Student: The target is a phosphoesterase from the Bacteroidota/Chlorobiota group: MKIGLISDTHDHVTNIRKAMSLFRLQGITTLLHAGDFCSPFTVPEFEGFELHAVFGNNDGDAYRILMKMEAIGAEHYAEFASLTFEGRRIALYHGTQEAISEALVKCREYDVVVTGHTHTAFTKSEGKTLWINPGSAHGFGERATVALYDTQTHEAVIAEL

The starting minibinder is: MTMGDELRLKDGREYLIFYTTEEDEEGEERFEELVEELEDEGEDDLAEYLEELWEFYEEQGYYLYIEPRDRDDR

Computed backbone of the complex, before any changes:
Amino acid sequence: MKIGLISDTHDHVTNIRKAMSLFRLQGITTLLHAGDFCSPFTVPEFEGFELHAVFGNNDGDAYRILMKMEAIGAEHYAEFASLTFEGRRIALYHGTQEAISEALVKCREYDVVVTGHTHTAFTKSEGKTLWINPGSAHGFGERATVALYDTQTHEAVIAEL
Amino acid sequence: MTMGDELRLKDGREYLIFYTTEEDEEGEERFEELVEELEDEGEDDLAEYLEELWEFYEEQGYYLYIEPRDRDDR
Repeated sequence: MKIGLISDTHDHVTNIRKAMSLFRLQGITTLLHAGDFCSPFTVPEFEGFELHAVFGNNDGDAYRILMKMEAIGAEHYAEFASLTFEGRRIALYHGTQEAISEALVKCREYDVVVTGHTHTAFTKSEGKTLWINPGSAHGFGERATVALYDTQTHEAVIAEL
Repeated sequence: MTMGDELRLKDGREYLIFYTTEEDEEGEERFEELVEELEDEGEDDLAEYLEELWEFYEEQGYYLYIEPRDRDDR
């Protein structure tokens, strides 16, 4: 299956909508969001997807974010999620603490580690583990991106918005 | 007043973004001044982002309040 990876959306409604359209065109129904939404008001833009999310360091209105997540049937894991899709073990973490991100990559427990925070899109193999940062969907006047992960091929692609 | 986000510029300046249900004319003036300042500095994409953000929050019944993060003169 293909999984949409998105992070650091920072209330950029226009780019969120572009990302949702891109994911729909790719036949994607499952999204992982690595945090920094930052307000609860953009959560409804994700309705219609199977959304799995964690908090980023700027998700300050945590209670309302969780209420909006529940309203659209999304799953929120607070700080960290350990997920399995088609036998692929995926860690989802915002990336606020680099030492934690590195430990997740090096521990050999995961096929994929998804982090955000740095706003720098990349894919990097560390043995079997694929470390993916989808970048910032906001872009902050630079490169606005998301990522696509394929569980069957164990490959990821960075896509520009 | 609720903390909404942080904005970090390439030159290291940081701003805190808050939102509130009460309109504040002084806060609106500060927002407009920041947008003009960013445009004058050539940060047009960030200025456009802030204007779109203001409209989005206003549609939800909220007003933005932007404040520079207190930094010393270092």

Tutor: Every structure and binding outcome here is a computer prediction, not a measurement.

Student: If we try D5A in the binder, what outcome for binding would you anticipate?

Tutor: A predicted decline. D5, in the binder's first strand, hydrogen-bonds to target H10 and rests against H10 and C38. Alanine cannot make that bond, which may be why the variant has no reliable pose. The starting design remains our template.

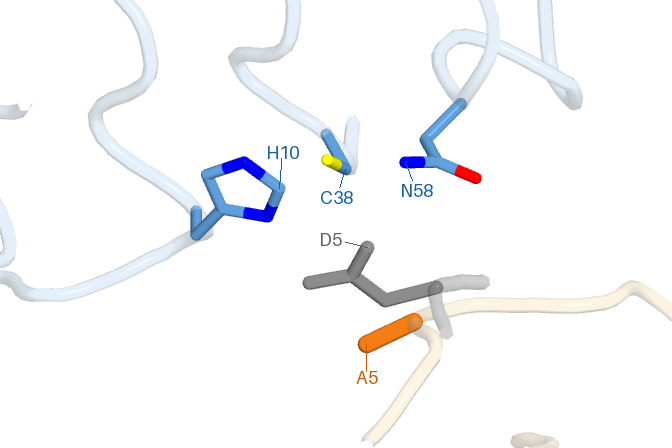
D5A overlaid on the template's pose near target H10, C38 and N58, with the old side chain gray, the new one orange and target residues blue. Each close-up shows one of several predicted models, with close polar atoms joined by dashes; a bond that most other predictions lack is treated as absent in the text.

Student: Does E6V improve or worsen predicted binding?

Tutor: Neither; it looks neutral. Glutamate and valine both only graze target N58, so the charge seems dispensable. The template stays.

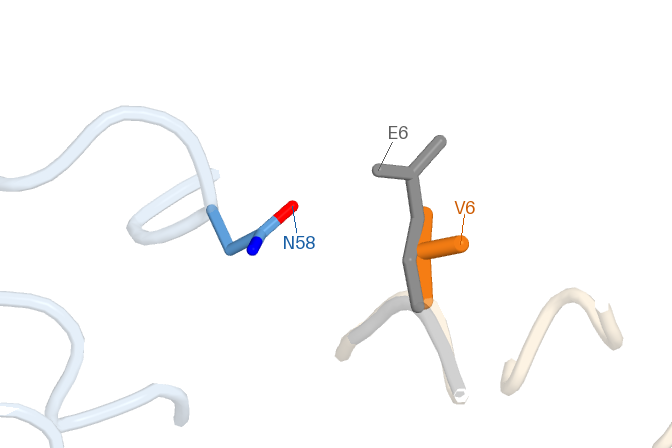
E6V beside target N58.

Student: Does Y19N cost us anything?

Tutor: Yes, predicted binding drops. Y19, in the second strand, lies against target F41 and D61 and hydrogen-bonds to D61. Asparagine is probably too short to do both jobs, and no clear pose emerges.

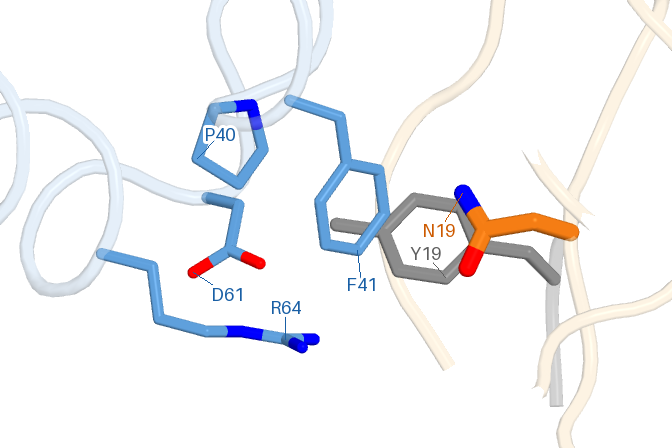
Y19N near target P40, F41, D61 and R64.

Student: Does E6K+F56Y leave affinity intact?

Tutor: No, predicted affinity drops, and the pose is uncertain. F56, in the second helix, nestles against target V13, F41 and T42. A hydroxyl may suit that largely nonpolar patch poorly, but the charge reversal at binder position 6 could also be responsible.

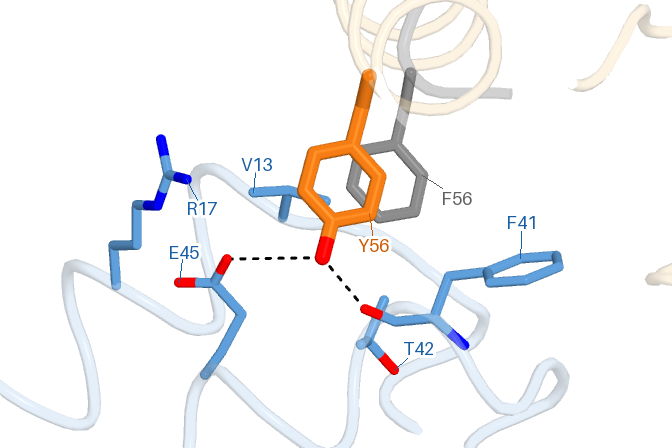
F56Y near target V13, F41 and T42.

Student: What would you anticipate from L53V?

Tutor: A decline in computed binding, without a dependable pose. L53 reaches from the second helix to target D11. Valine is shorter and less suited to helices, and either could matter.

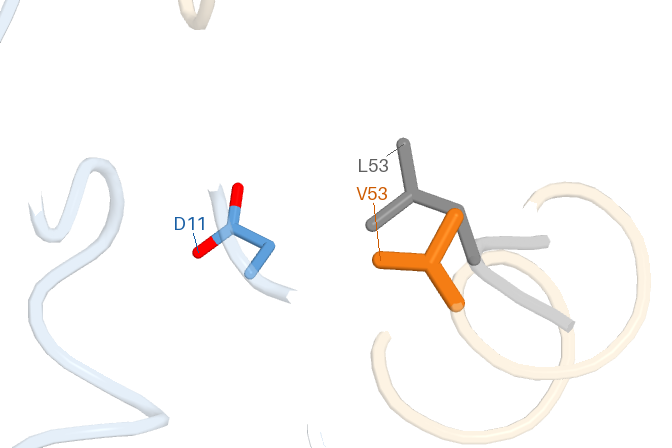
L53V beside target D11.

Student: Is L7E better or worse for binding?

Tutor: Worse, in the prediction, with no settled placement. L7, in the first strand, only brushes target F140, but a charge may be unwelcome beside that nonpolar ring.

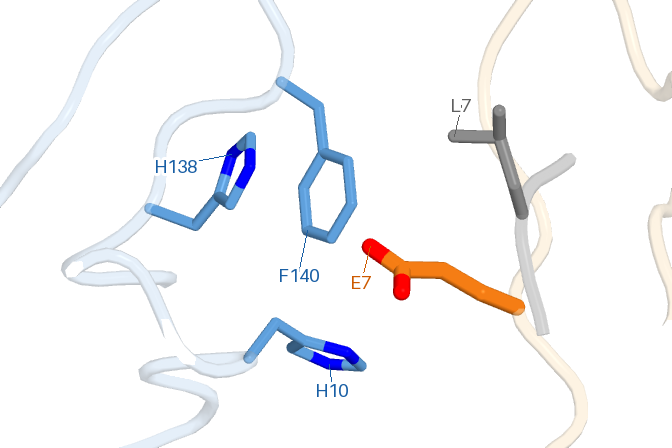
L7E overlaid on the template's pose near target H10, H138 and F140.

Student: Is there a cost to L46F?

Tutor: No, it gains predicted binding. L46, in the second helix, has no steady target contact, whereas the larger phenylalanine reaches target F140. Binder Y49 also meets F140, leaving target H138, while binder L7 gains target H10 and binder Y19 stops packing against target D61. Gathering rings around F140 plausibly explains the gain. This variant becomes the template.

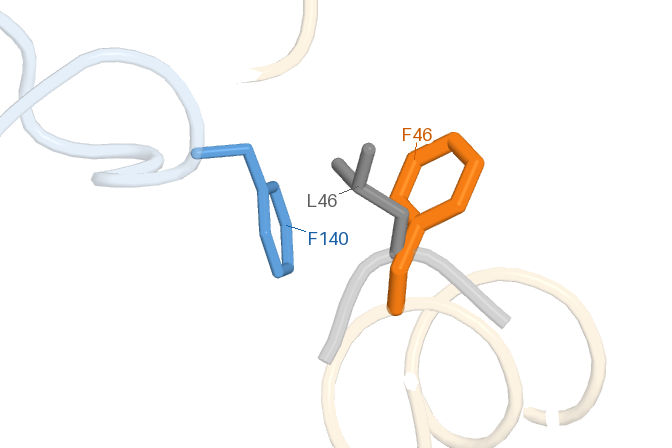
L46F beside target F140.

Student: Does affinity survive T2R?

Tutor: No, predicted affinity falls sharply, with no trustworthy pose. T2, in the first strand, now only skims target D61. Arginine might seem a good partner for aspartate, so this contact doesn't explain the loss; its bulk may not fit.

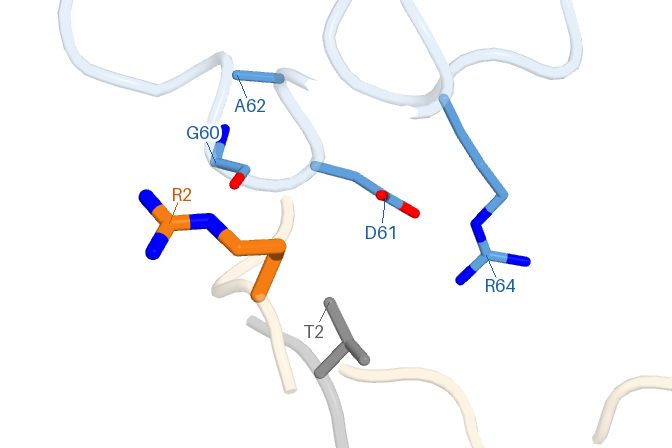
T2R overlaid on the template's pose near target D61 and R64.

Student: What do you expect from G4F+Y19E?

Tutor: A large predicted decline, and no convincing pose. Binder G4 lies close to target C38 and N58, where a ring may lack room. Y19E removes the ring against target F41 and puts an acid near target D61. Either edit could be to blame.

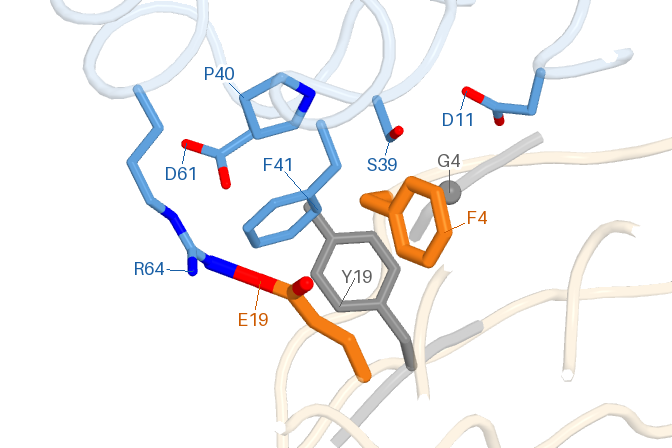
G4F+Y19E, with target S39, F41, D61 and R64 nearby.

Student: Does M3L+F56L improve or worsen binding?

Tutor: It greatly improves predicted binding. Binder position 3 has no steady target contact before or after. L56 keeps target V13 and F41 and trades T42 for D11. Meanwhile, binder Y19 loses target F41, and binder Y57 loses its packing on target D11 and its bond to S39. Leucine may fit the patch better, but M3L could help through the binder's fold. Both edits enter the template.

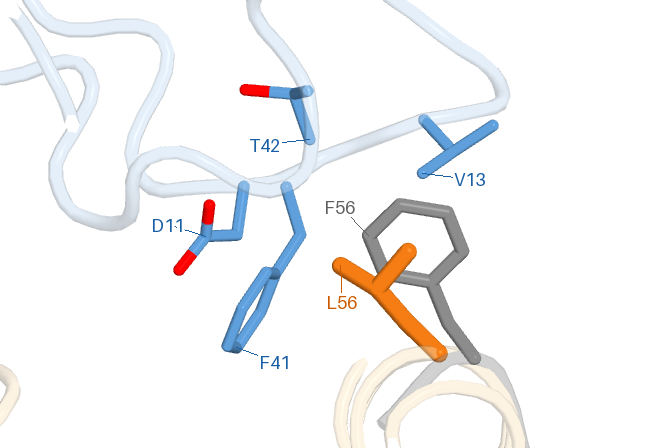
F56L among target D11, V13, F41 and T42.

Student: Do we lose anything with R8Q?

Tutor: No, predicted binding holds. R8, in the first strand, grazes target F140 and G141. Q8 makes a backbone-to-backbone hydrogen bond with G141, which needs no particular side chain. Binder L7 gains target H138, while binder D5 loses target C38. The template keeps R8.

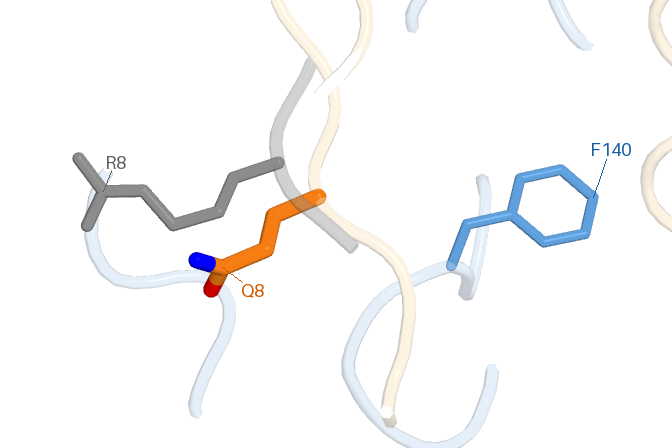
R8Q beside target F140.

Student: Does E6D+Y57F leave affinity intact?

Tutor: Yes, in the model. Either acid at binder position 6 just brushes target H10 and N58. In the second helix, F57 gives up tyrosine's hydrogen bond to target D11 but keeps F41 and adds S39, suggesting the hydroxyl is expendable. The template is unchanged.

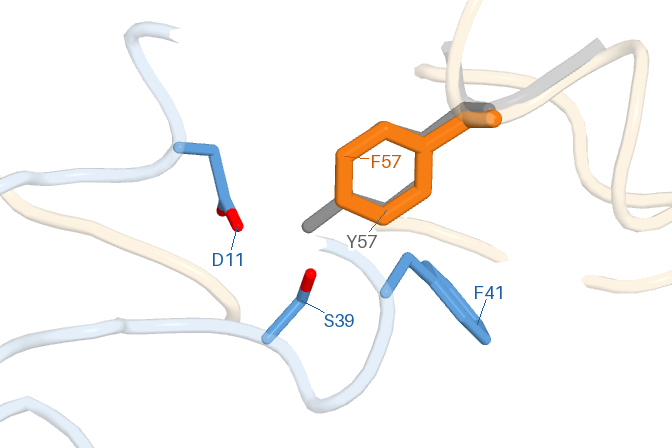
Y57F near target D11, S39 and F41.

Student: What outcome would you anticipate for E6L+E52Y?

Tutor: A steep predicted decline, leaving the pose unresolved. E52, in the second helix, hydrogen-bonds to target T14, and a bulky tyrosine may disrupt that. Binder position 6 makes only glancing contact, but E6L cannot be ruled out.

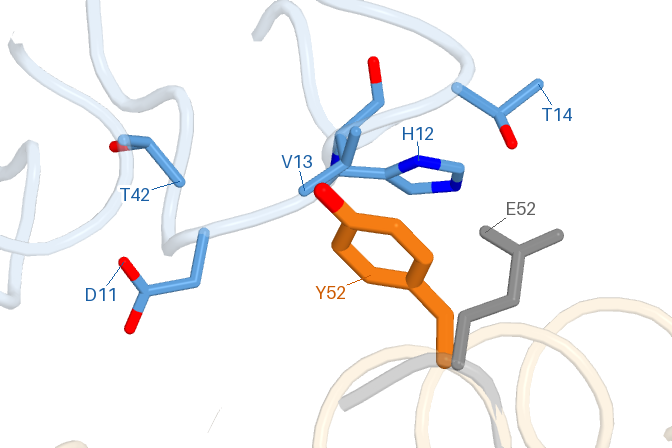
E52Y overlaid on the template's pose near target H12, V13 and T14.

Student: Does E6F+Y57Q help or harm binding?

Tutor: It harms predicted binding badly, and no firm pose appears. Glutamine removes the binder ring against target F41, which the Y57F variant preserves. That suggests the ring matters, though the bulk of E6F could also hurt.

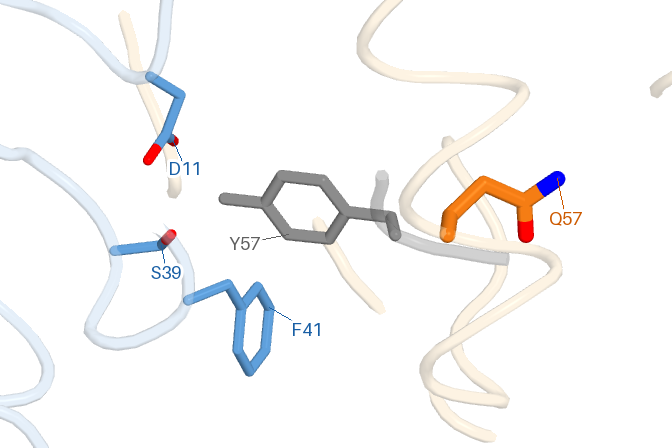
Y57Q overlaid on the template's pose near target D11, S39 and F41.

Student: Does L53H cost us anything?

Tutor: Yes, much predicted binding is lost. Histidine keeps leucine's contact with target D11 and adds a hydrogen bond to it, while binder Y57 gains target S39. These contacts don't explain the loss. Since valine also fares worse, leucine's shape and nonpolar character may both count.

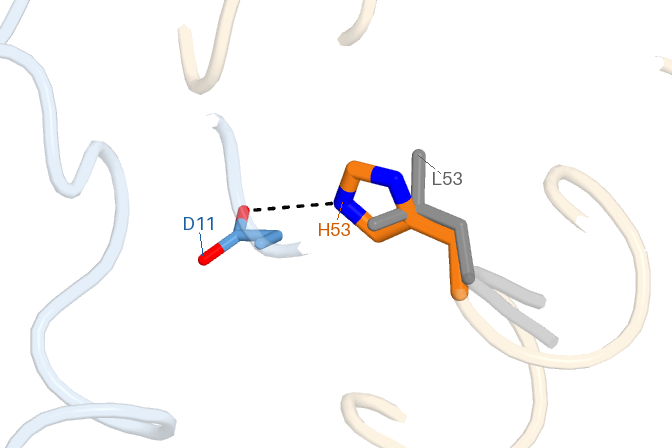
L53H beside target D11.

Student: Is affinity preserved with Y62W?

Tutor: No, computed affinity drops. Y62, in a binder loop, leans on target F41 and hydrogen-bonds to R64. Tryptophan touches both, and binder Y57 gains target S39, but the bond to R64 disappears. Tyrosine's hydroxyl seems worth more than a larger ring.

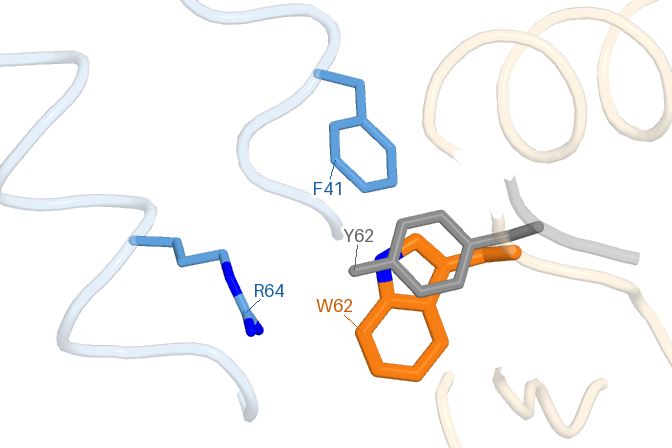
Y62W near target F41 and R64.

Student: What would you expect of Y49D?

Tutor: A large fall in predicted binding, with no credible pose. Y49, in the second helix, hydrogen-bonds to the backbone of target H10 and packs against H12 and F140. Aspartate likely lacks the reach and surface for these jobs.

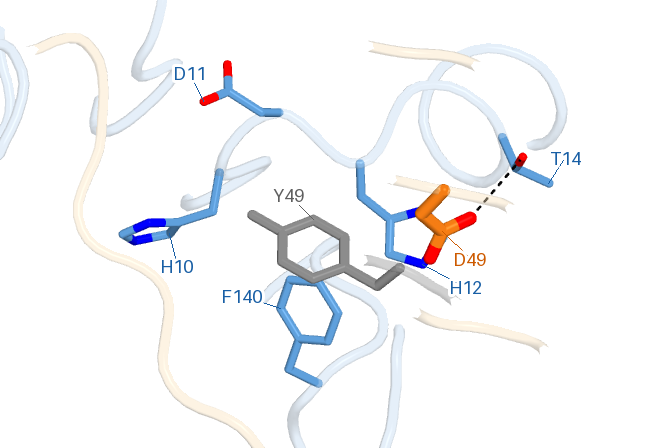
Y49D near target H10, H12 and F140.

Student: Does L7A improve or worsen binding?

Tutor: It worsens it, by prediction. L7 rests on target H10, whereas alanine makes no steady contact, and binder D5 loses target C38 too. Together with L7E, this suggests a need for nonpolar bulk.

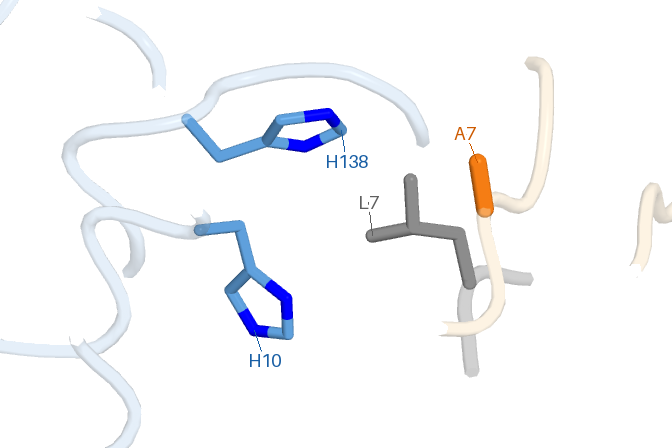
L7A near target H10 and H138.

Student: Does D5S carry a cost?

Tutor: No, predicted binding rises. Serine keeps the hydrogen bond to target H10, though it gives up packing on H10 and C38. Binder L7 gains target H138 and F140, and binder Y19 gains target S39. A smaller, uncharged group may let the strand settle closer while retaining the bond that alanine cannot make. This variant becomes the template.

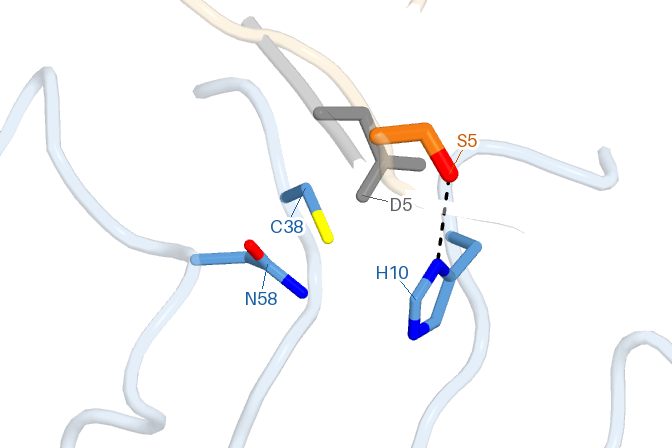
D5S near target H10, C38 and N58.

Student: Which design is best overall?

Tutor: The one carrying M3L+D5S+L46F+F56L, with a confidently modelled interface and far better predicted binding than the start: MTLGSELRLKDGREYLIFYTTEEDEEGEERFEELVEELEDEGEDDFAEYLEELWELYEEQGYYLYIEPRDRDDR

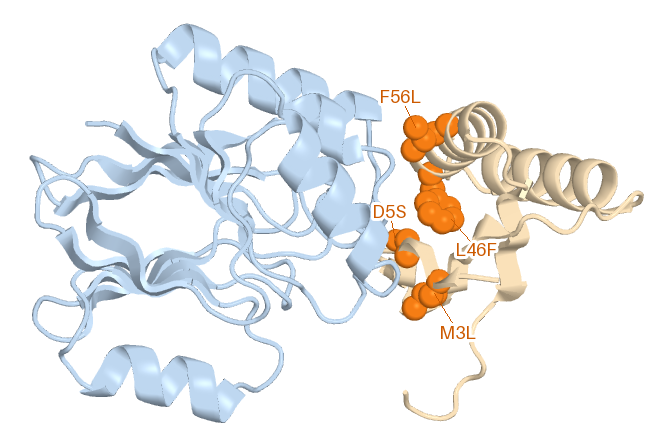
The final complex, with the target pale blue, the binder pale orange and side chains that differ from the start as orange spheres.

Student: So what does this target want from a binder?

Tutor: The predictions favor covering two target rings, F140 and F41, with hydrogen bonds alongside. Around target H10 and F140, they favor a small hydrogen-bonding serine at binder position 5, leucine at 7, phenylalanine at 46 and tyrosine at 49.

Around target F41, they favor tyrosines at binder positions 19 and 62, bonding to target D61 and R64, and probably a ring at 57. Leucine suits binder position 53, against target D11. Leucine at 56 and glutamate at 52, which bonds to target T14, also look useful, though neither is changed alone.

Binder positions 6 and 8 tolerate some change. The predictions disfavor arginine at 2, alanine at 5, a small or acidic residue at 7, short polar replacements for Y19 or Y49, and tryptophan at 62. As L53H shows, an added hydrogen bond need not mean better predicted binding.